The surface covered by the binder spanned several strands of the target, the loops and helices beside them, and the N-terminus, with a mix of charged, polar and hydrophobic side chains. The target was a CYTH domain-containing protein from Bacillota, and the binder was a 126-residue nanobody.

Target sequence: MEIERKYLIDQIPFDLSEYPSRKIEQGYLCTEPVVRIRRDGEDYYLTYKSKGLMVREEYNLPLTRDAYEHLKPKADGRIITKERFLIPLDDTLTIELDRFEGDLAPLLLAEVEFQDEDSANAFVPPDWFGEDVTFSSKYHNSTLSRI

Starting nanobody sequence: QVQLQESGGGLVQAGGSLRLSCAASERTDSFDYMGWFRQGPGKEREFAAAISRGGKLIYYADSVKGRFTISRDNDKNTVYLQMNSLKPDDTAVYYCAAMQGSSRSPDNLDYLFDYWGQGTQVTVSS

Folding the sequences together gives this model.
Amino acid sequence: MEIERKYLIDQIPFDLSEYPSRKIEQGYLCTEPVVRIRRDGEDYYLTYKSKGLMVREEYNLPLTRDAYEHLKPKADGRIITKERFLIPLDDTLTIELDRFEGDLAPLLLAEVEFQDEDSANAFVPPDWFGEDVTFSSKYHNSTLSRI
Amino acid sequence: QVQLQESGGGLVQAGGSLRLSCAASERTDSFDYMGWFRQGPGKEREFAAAISRGGKLIYYADSVKGRFTISRDNDKNTVYLQMNSLKPDDTAVYYCAAMQGSSRSPDNLDYLFDYWGQGTQVTVSS
Repeated sequence: MEIERKYLIDQIPFDLSEYPSRKIEQGYLCTEPVVRIRRDGEDYYLTYKSKGLMVREEYNLPLTRDAYEHLKPKADGRIITKERFLIPLDDTLTIELDRFEGDLAPLLLAEVEFQDEDSANAFVPPDWFGEDVTFSSKYHNSTLSRI
Repeated sequence: QVQLQESGGGLVQAGGSLRLSCAASERTDSFDYMGWFRQGPGKEREFAAAISRGGKLIYYADSVKGRFTISRDNDKNTVYLQMNSLKPDDTAVYYCAAMQGSSRSPDNLDYLFDYWGQGTQVTVSS
């Protein structure tokens, strides 16, 4: 089971340049079913997620750079661009801080993934974390691609 | 085919309480999350509360935190939403939802609910 929390961030109280980061770019070719293309650093993917009646099928397929660039102008809505910073919190937890670019700037979202429910339940977010938006549809990638 | 059926909606005065129920046609612990969403008049549907398969991990929207309590009874295949200190702004159609399988796309952290109930109306009068 995948366990994570997503938080809005108003302001970052330290210098992000000290942390490793990668550029992420993504767009939706279709949202029902989901057909998404994504650049993650130097890796490129196509994701299919069916709108199944009982079970959703999901496929993640590698793309070449040329295929990604060919598909990108065909995306619906906006291409989401962001820089993802990896910020160690402790020995077991790492914050993935997304700094959105372009029309979505200055949106900041932090994501933390947990090994189990007990860890997620015991998590005390740092002072600079804002609202828990894990299930807020406003901050889903598919929603952000349309605004 | 998963079926979700809400009940317990109705008319209540401000400050009052209601308890919503969501009966599932399959075991509630077969879903990674079950939750409640609501749609007020002229508004988009918004998240209210969610509970994990194990019942230990609970999420609330800020607008309901402290007033609403989500819970589950696996023996009855039912999830509940206890709503206290109701306000007129809580007036909405409330939907039960379930997420089957935590199929995580690479770098896609959207939590999408697969199954939805028909909704139950809650009306809070001033």

Every structure and effect on binding described here was a computed prediction, and none was measured. Each design was made from the template, meaning the best design up to that point. Residues are numbered sequentially along each chain, with no antibody numbering scheme.

## Design 1: R53H/L57Y

These CDR2 edits replaced the binder's Arg53 with histidine and Leu57 with tyrosine. The starting nanobody had no reliable placement on the target, so neither residue had assignable contacts. Put simply, R53H/L57Y was predicted to make the binder stick less tightly. The variant could not be placed either, which left the loss unexplained.

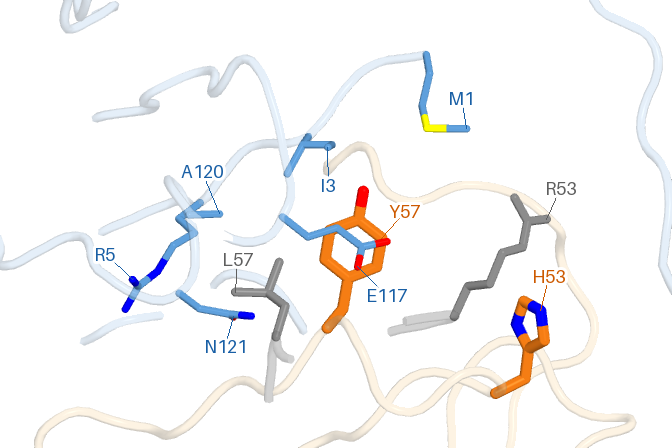
R53H/L57Y near target Met1, Ile3 and Glu117, with old side chains in gray, new ones in orange and target residues in blue. Dashes in these pictures mark polar contacts in a single prediction; the text counts only contacts that most of the models share.

## Design 2: L57F/D114S

The binder's Leu57 became an aromatic phenylalanine, and Asp114 in CDR3 became a small, neutral serine. Neither had known partners. With L57F/D114S in place, predicted binding fell. No dependable complex emerged to show which edit was responsible, and the starting sequence remained the template.

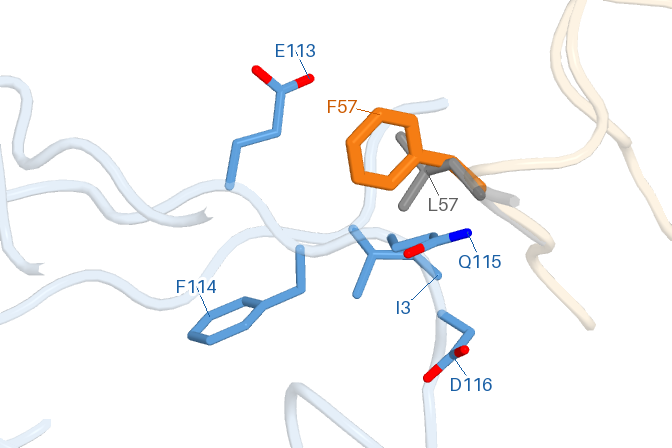
L57F near target Ile3, Phe114 and Gln115, with the old binder laid onto the new pose.

## Design 3: G54K

Gly54 in the binder's CDR2, also without defined contacts, became lysine. The computed verdict on G54K was a probable impairment. Replacing glycine restricts a loop's backbone, but with the binder's position still uncertain, that was only a possible cause.

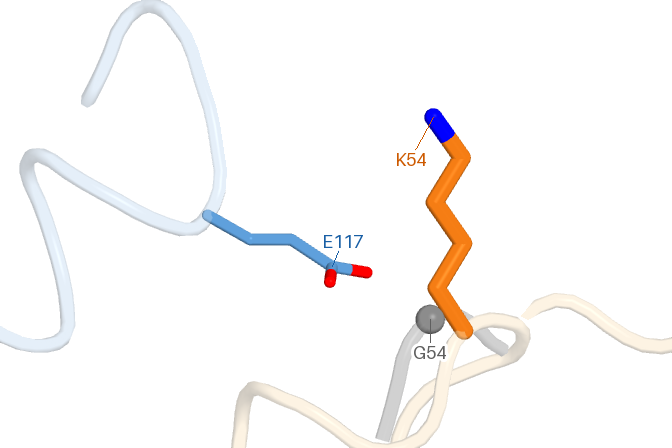
G54K beside target Glu117.

## Design 4: R104K/Y111D

In CDR3, Arg104 became lysine, keeping its charge, and Tyr111 became an acidic aspartate. Neither original residue had an established contact. Put simply, R104K/Y111D was predicted to make the binder stick far more tightly.

The nanobody now adopted a defined pose. Its Asp111 lay against target Lys49 and formed salt bridges with Lys49 and Arg56, while its Lys104 found no consistent partner. Charge pairing with this basic patch was the likely reason, although the edits were not separated here. Both were carried into the new template.

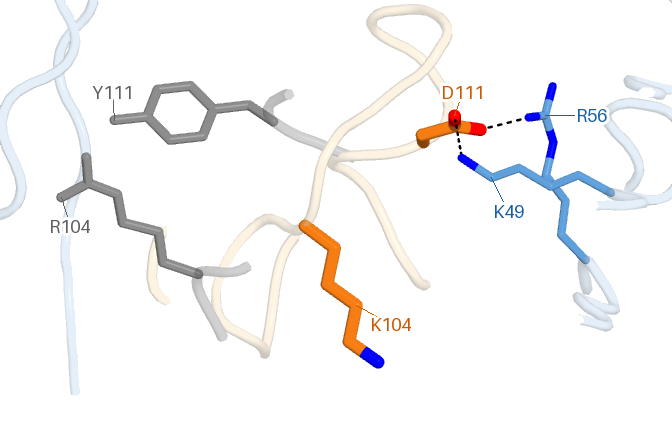
R104K/Y111D with target Lys49 and Arg56, the old binder laid onto the new pose.

## Design 5: L109S

Leu109 in CDR3, which rested against target Phe135, Ser137 and His140, became serine. With L109S in place, predicted binding fell sharply. The binder no longer had a reliable pose. A small hydroxyl side chain probably could not provide the nonpolar cover that leucine gave the target's rings.

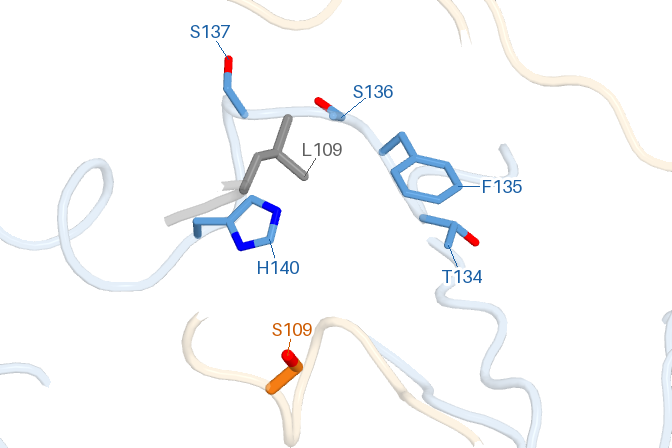
L109S near target Phe135, Ser137 and His140, with the variant laid onto the earlier pose.

## Design 6: G54D/Y59P

In CDR2, Gly54 became aspartate and Tyr59 became proline. The glycine backbone had hydrogen-bonded to target Glu117. The tyrosine had hydrogen-bonded to target Arg5 and Asp132 and lain against Asp132, Thr134 and Phe135. The model rated G54D/Y59P a probable large impairment.

The pose became uncertain, and either edit could have caused that. Aspartate may have been repelled by Glu117, while proline removed the tyrosine's ring and hydroxyl and constrained the backbone.

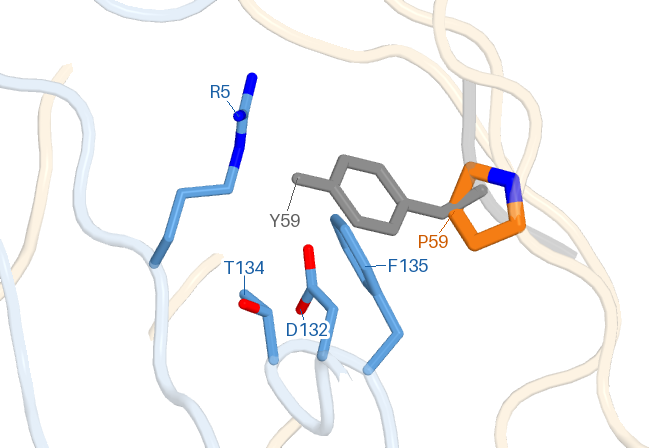
Y59P with target Arg5, Asp132, Thr134 and Phe135.

## Design 7: Y33H/Y59F

Tyr33 in CDR1, which contacted target Phe135, became histidine. The binder's Tyr59 became phenylalanine, keeping its ring without the hydroxyl suited to bonding with target Arg5 and Asp132. Put simply, Y33H/Y59F was expected to make the binder stick far less tightly. No trustworthy placement remained. Lost hydrogen bonds and poorer packing around Phe135 were both plausible causes.

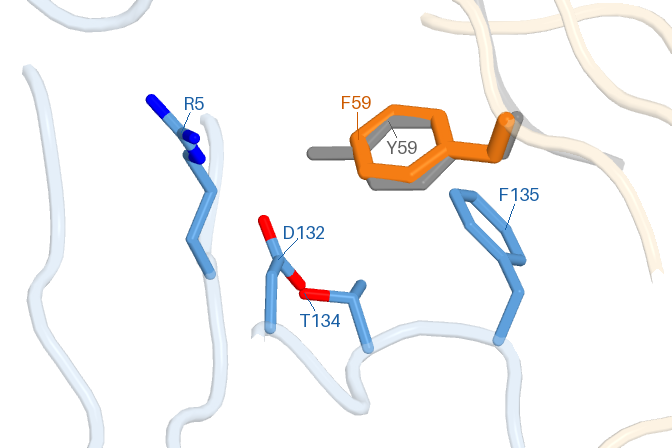
Y59F with target Arg5, Asp132, Thr134 and Phe135.

## Design 8: D32E/D114E

Each edit lengthened an acidic binder side chain by one carbon. Asp32 in CDR1 had sat against target Met1, and Asp114 in CDR3 had only grazed target Met54. With D32E/D114E in place, modelled binding fell.

Glu32 still met Met1, Glu114 brushed target Leu53 and Met54, and the backbone of binder Ser105 gained a hydrogen bond to target Lys49. These contacts did not explain the decline.

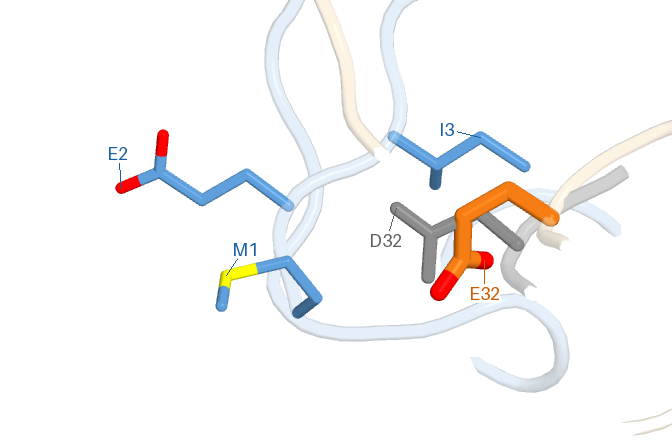
D32E beside target Met1, Glu2 and Ile3.

## Design 9: D107M

Methionine replaced Asp107 in CDR3. The aspartate had formed salt bridges with target Arg36 and Lys49, hydrogen-bonded to Tyr28, touched Val34 and bonded through its backbone to Ser142. D107M was computed to be a probable severe impairment.

The binder could no longer be placed with confidence. Methionine offered nonpolar bulk but no carboxylate, which this basic, hydrogen-bonding site apparently needed.

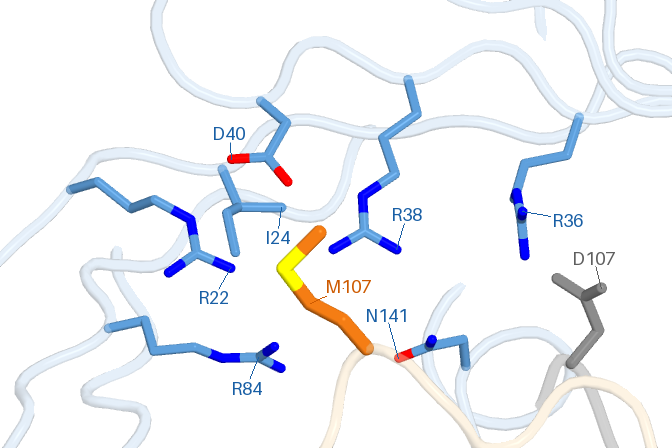
D107M with target Arg36, Arg38, Arg84 and Asn141, the variant laid onto the earlier pose.

## Design 10: L109V/L112M

Both CDR3 edits exchanged one hydrophobic side chain for another. Leu109 had rested on target Phe135, Ser137 and His140, whereas Leu112 had scarcely reached Phe135 and His140. Put simply, L109V/L112M was predicted to make the binder stick more tightly.

Met112 now pressed against Phe135 and His140, while the shorter Val109 only skimmed His140. Binder Arg45 and Leu57 gained contacts with target Leu53 and Ile3, respectively, and binder Met99 left Phe135. The flexible methionine may have fitted the rings better, perhaps using room freed by valine. The pair went forward in the new template.

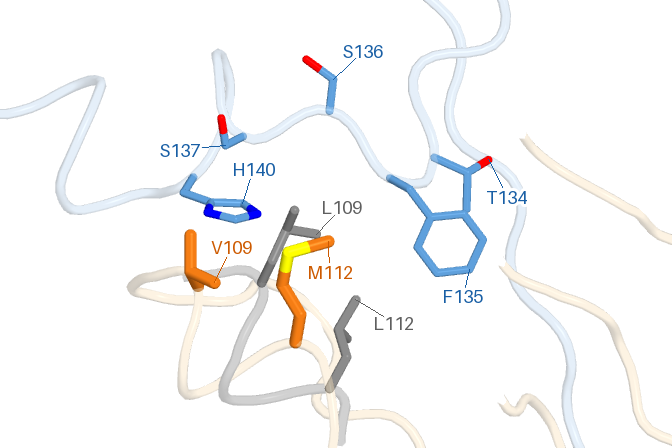
L109V/L112M near target Phe135, Ser137 and His140.

## Design 11: Y33V/D110Y

The binder's Tyr33, lying against target Phe135, became valine. Asp110 in CDR3, whose backbone hydrogen-bonded to target Arg56, became tyrosine. With Y33V/D110Y in place, predicted binding dropped.

Both new residues made only glancing contact with those partners, and binder Tyr59 lost its bond to target Asp132 and its packing against Thr134. Binder Ser105 traded a bond to target Asn141 for bonds to Arg36, Arg38 and Lys49. Thinner packing around Phe135, or the removal of an acid near Arg56, may have outweighed those gains.

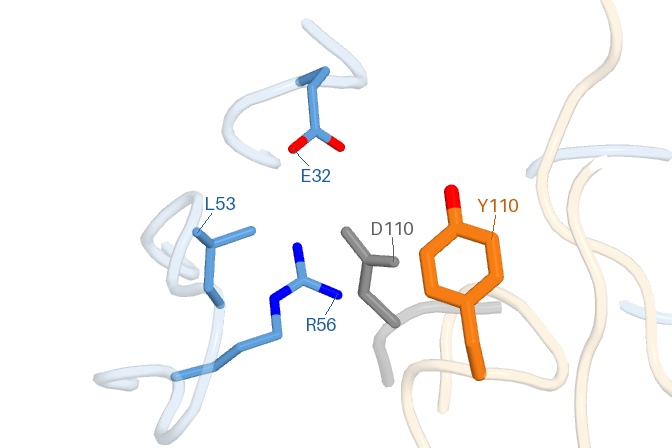
D110Y near target Glu32, Leu53 and Arg56.

## Design 12: S105K/N108G

In CDR3, Ser105 became lysine and Asn108 became glycine. The serine backbone had bonded to target Asn141, and the asparagine had lightly touched target Thr31, Val34, His140 and Ser142. The prediction for S105K/N108G was a probable major impairment.

No settled pose remained. Lysine may have been repelled by the target's nearby basic residues, or glycine may have loosened the loop next to binder Asp107.

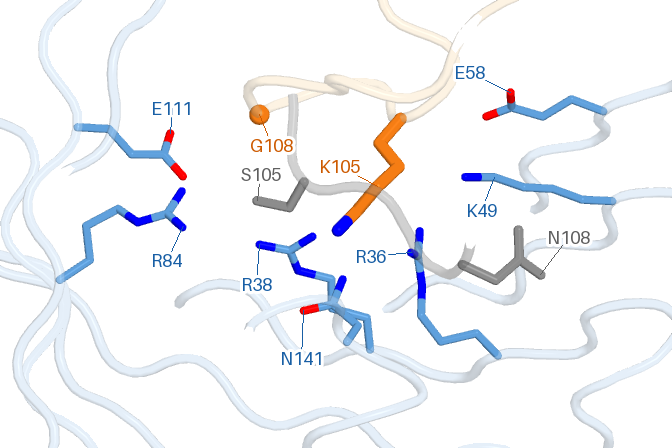
S105K/N108G with target Arg36, Arg38, Lys49 and Asn141, the variant laid onto the earlier pose.

## Design 13: G55V/F113Y

Gly55 in CDR2, whose backbone bonded to target Glu117, became valine. Phe113 in CDR3, which contacted target Phe135 and bonded through its backbone to Arg56, became tyrosine. Put simply, G55V/F113Y was expected to make the binder stick much less tightly.

Its placement became unreliable. A branched valine could have strained the CDR2 turn, and the added hydroxyl could have been unwelcome in the nonpolar packing around Phe135.

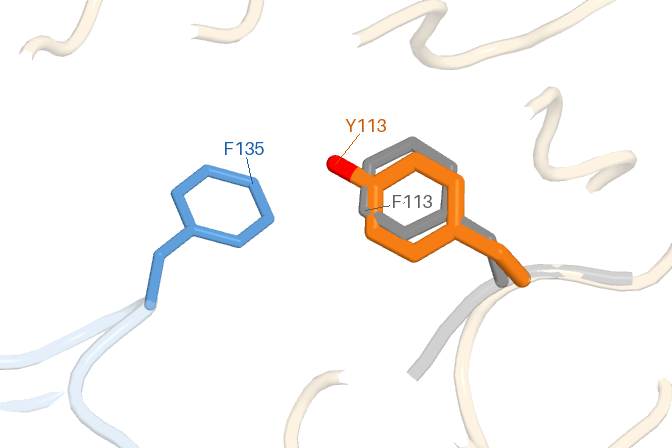
F113Y beside target Phe135, with the variant laid onto the earlier pose.

## Design 14: D111N

The binder's Asp111, salt-bridged to target Lys49 and Arg56, became asparagine, which is similar in size but neutral. With D111N in place, computed binding fell steeply.

The binder shifted to a different pose, in which Asn111 merely brushed target Lys49 and His140. This single edit pointed to the charge as the important property, supporting the interpretation of design 4.

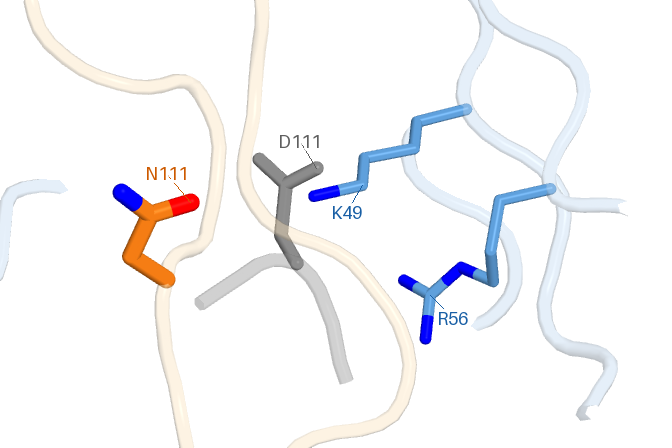
D111N with target Lys49 and Arg56.

## Design 15: D32I

Asp32 in CDR1, which sat against target Met1, became a hydrophobic isoleucine. The model rated D32I a probable improvement.

Ile32 kept the Met1 contact. Binder Met99 returned to target Phe135, binder Ser102 bonded to the backbone of target Glu2, and the backbone of binder Ser105 bonded to target Arg36. In exchange, binder Arg45 left target Leu53, and binder Leu57 left target Glu117 and Ala120. A nonpolar side chain probably suited methionine better than an acid did, consistent with the lack of benefit from glutamate in design 8. This design became the template.

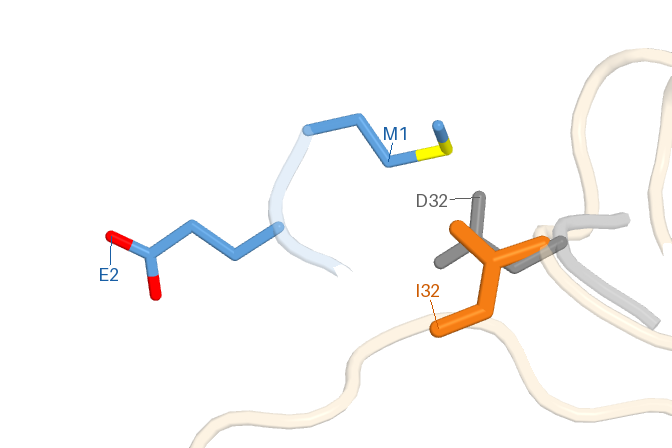
D32I beside target Met1 and Glu2.

## Design 16: R53H/P106D

Arg53 in CDR2, in contact with target Met1, became histidine. Pro106 in CDR3, resting on target His140, became aspartate. Put simply, R53H/P106D was predicted to leave the binder sticking about as before.

His53 stayed against Met1. Asp106 formed salt bridges with target Arg36, Lys82 and Arg84 and hydrogen bonds with Asn141, but came close to the like-charged target Asp98. Binder Lys104 and Asp110 gained salt bridges to target Glu113 and Lys51, respectively, while binder Ser102 and Ser105 lost their earlier hydrogen bonds. Repulsion, the cost of burying charge and the loss of proline's rigidity may have offset the new pairings. The template was unchanged.

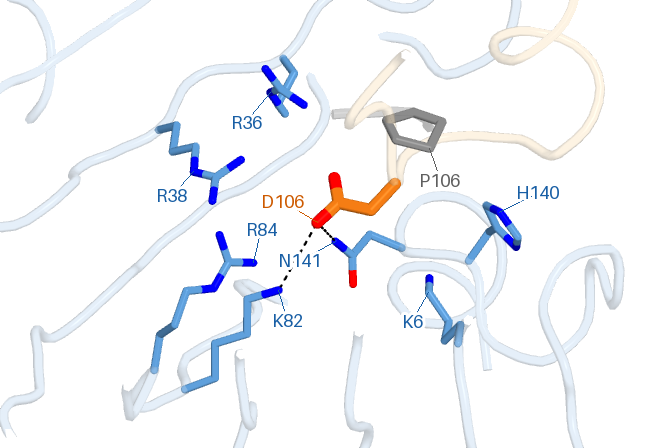
P106D among target Arg36, Lys82, Arg84, His140 and Asn141.

## Design 17: Y33K

Lysine replaced the binder's Tyr33, which lay against target Phe135. With Y33K in place, predicted binding fell a long way.

Lys33 still reached Phe135, but CDR2 contacts shifted. Binder Gly55 and Lys56 lost interactions with target Glu117, and binder Leu57 left target Ile3. New contacts from binder Arg53 to Glu117 and binder Met112 to target His140 did not compensate. A flexible, charged chain was probably a poor substitute for a ring in this hydrophobic cluster.

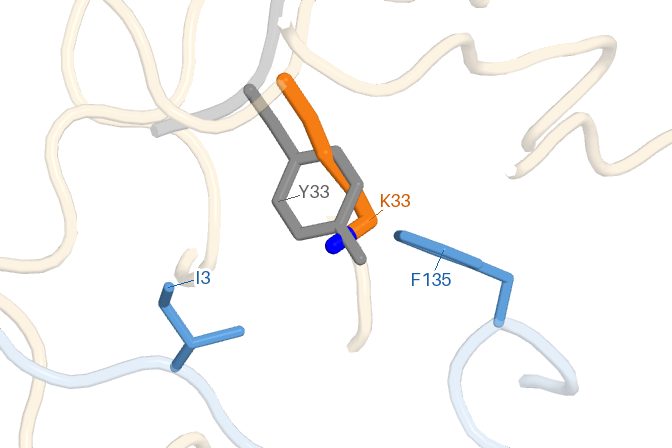
Y33K near target Ile3 and Phe135.

## Design 18: Y33F/D107T

The binder's Tyr33, next to target Phe135, became phenylalanine, and its Asp107 became threonine. The aspartate had paired with target Arg36 and Lys49, touched Val34, and bonded to Tyr28, Asn141 and Ser142. The computed verdict on Y33F/D107T was a probable large impairment.

No dependable pose survived. Losing the carboxylate was the likelier cause, given design 9, although an effect of the missing tyrosine hydroxyl could not be excluded.

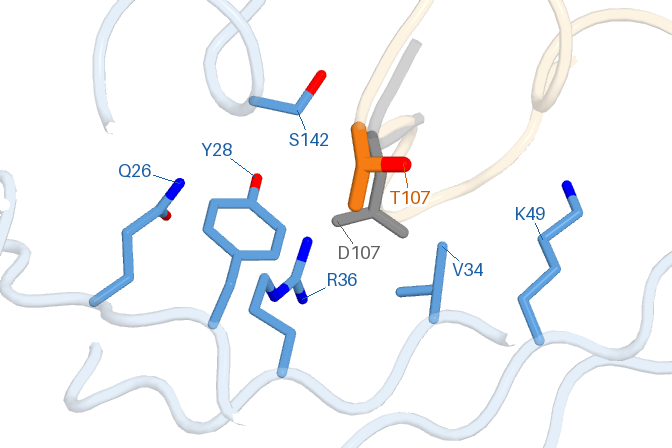
D107T with target Tyr28, Val34, Arg36, Lys49 and Ser142.

## What the predictions favored

The best design overall was design 15, which carried D32I/R104K/L109V/Y111D/L112M. It had a confidently modelled interface and was predicted to bind far better than the starting nanobody.

Final sequence: QVQLQESGGGLVQAGGSLRLSCAASERTDSFIYMGWFRQGPGKEREFAAAISRGGKLIYYADSVKGRFTISRDNDKNTVYLQMNSLKPDDTAVYYCAAMQGSSKSPDNVDDMFDYWGQGTQVTVSS

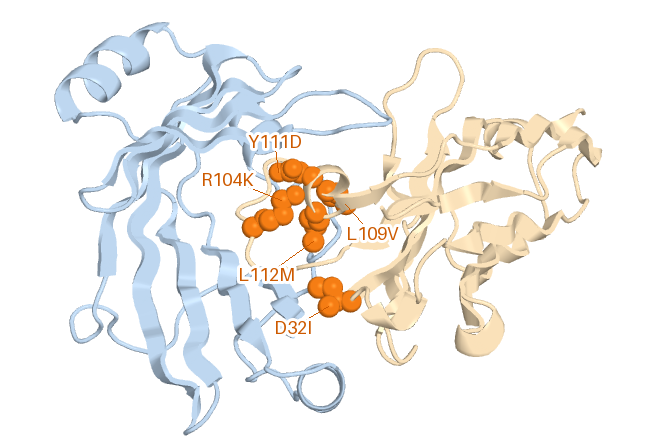
The whole final complex, with the target in pale blue, the binder in pale orange and side chains that differ from the start as orange spheres.

The predictions favored acidic CDR3 residues facing the target's basic strands: Asp107 against Arg36, Lys49 and Tyr28, and Asp111 against Lys49. A single neutral replacement at either position was very costly. A further acid at binder position 106, tried alongside R53H, brought no net gain despite its salt bridges.

They also favored aromatic and hydrophobic side chains around target Phe135, supplied by the binder's Tyr33, Phe47, Ala50, Tyr59, Met99, Val109, Met112 and Phe113, together with a nonpolar residue at binder position 32 against target Met1. In CDR2, the Gly54 and Gly55 backbones bonded to target Glu117, and Tyr59 bonded to target Arg5 and Asp132. These looked worth keeping, though the evidence came mostly from paired edits.

The clearest things to avoid, according to the predictions, were neutralizing binder positions 107 or 111, a small polar residue at 109, and a positive charge at 33.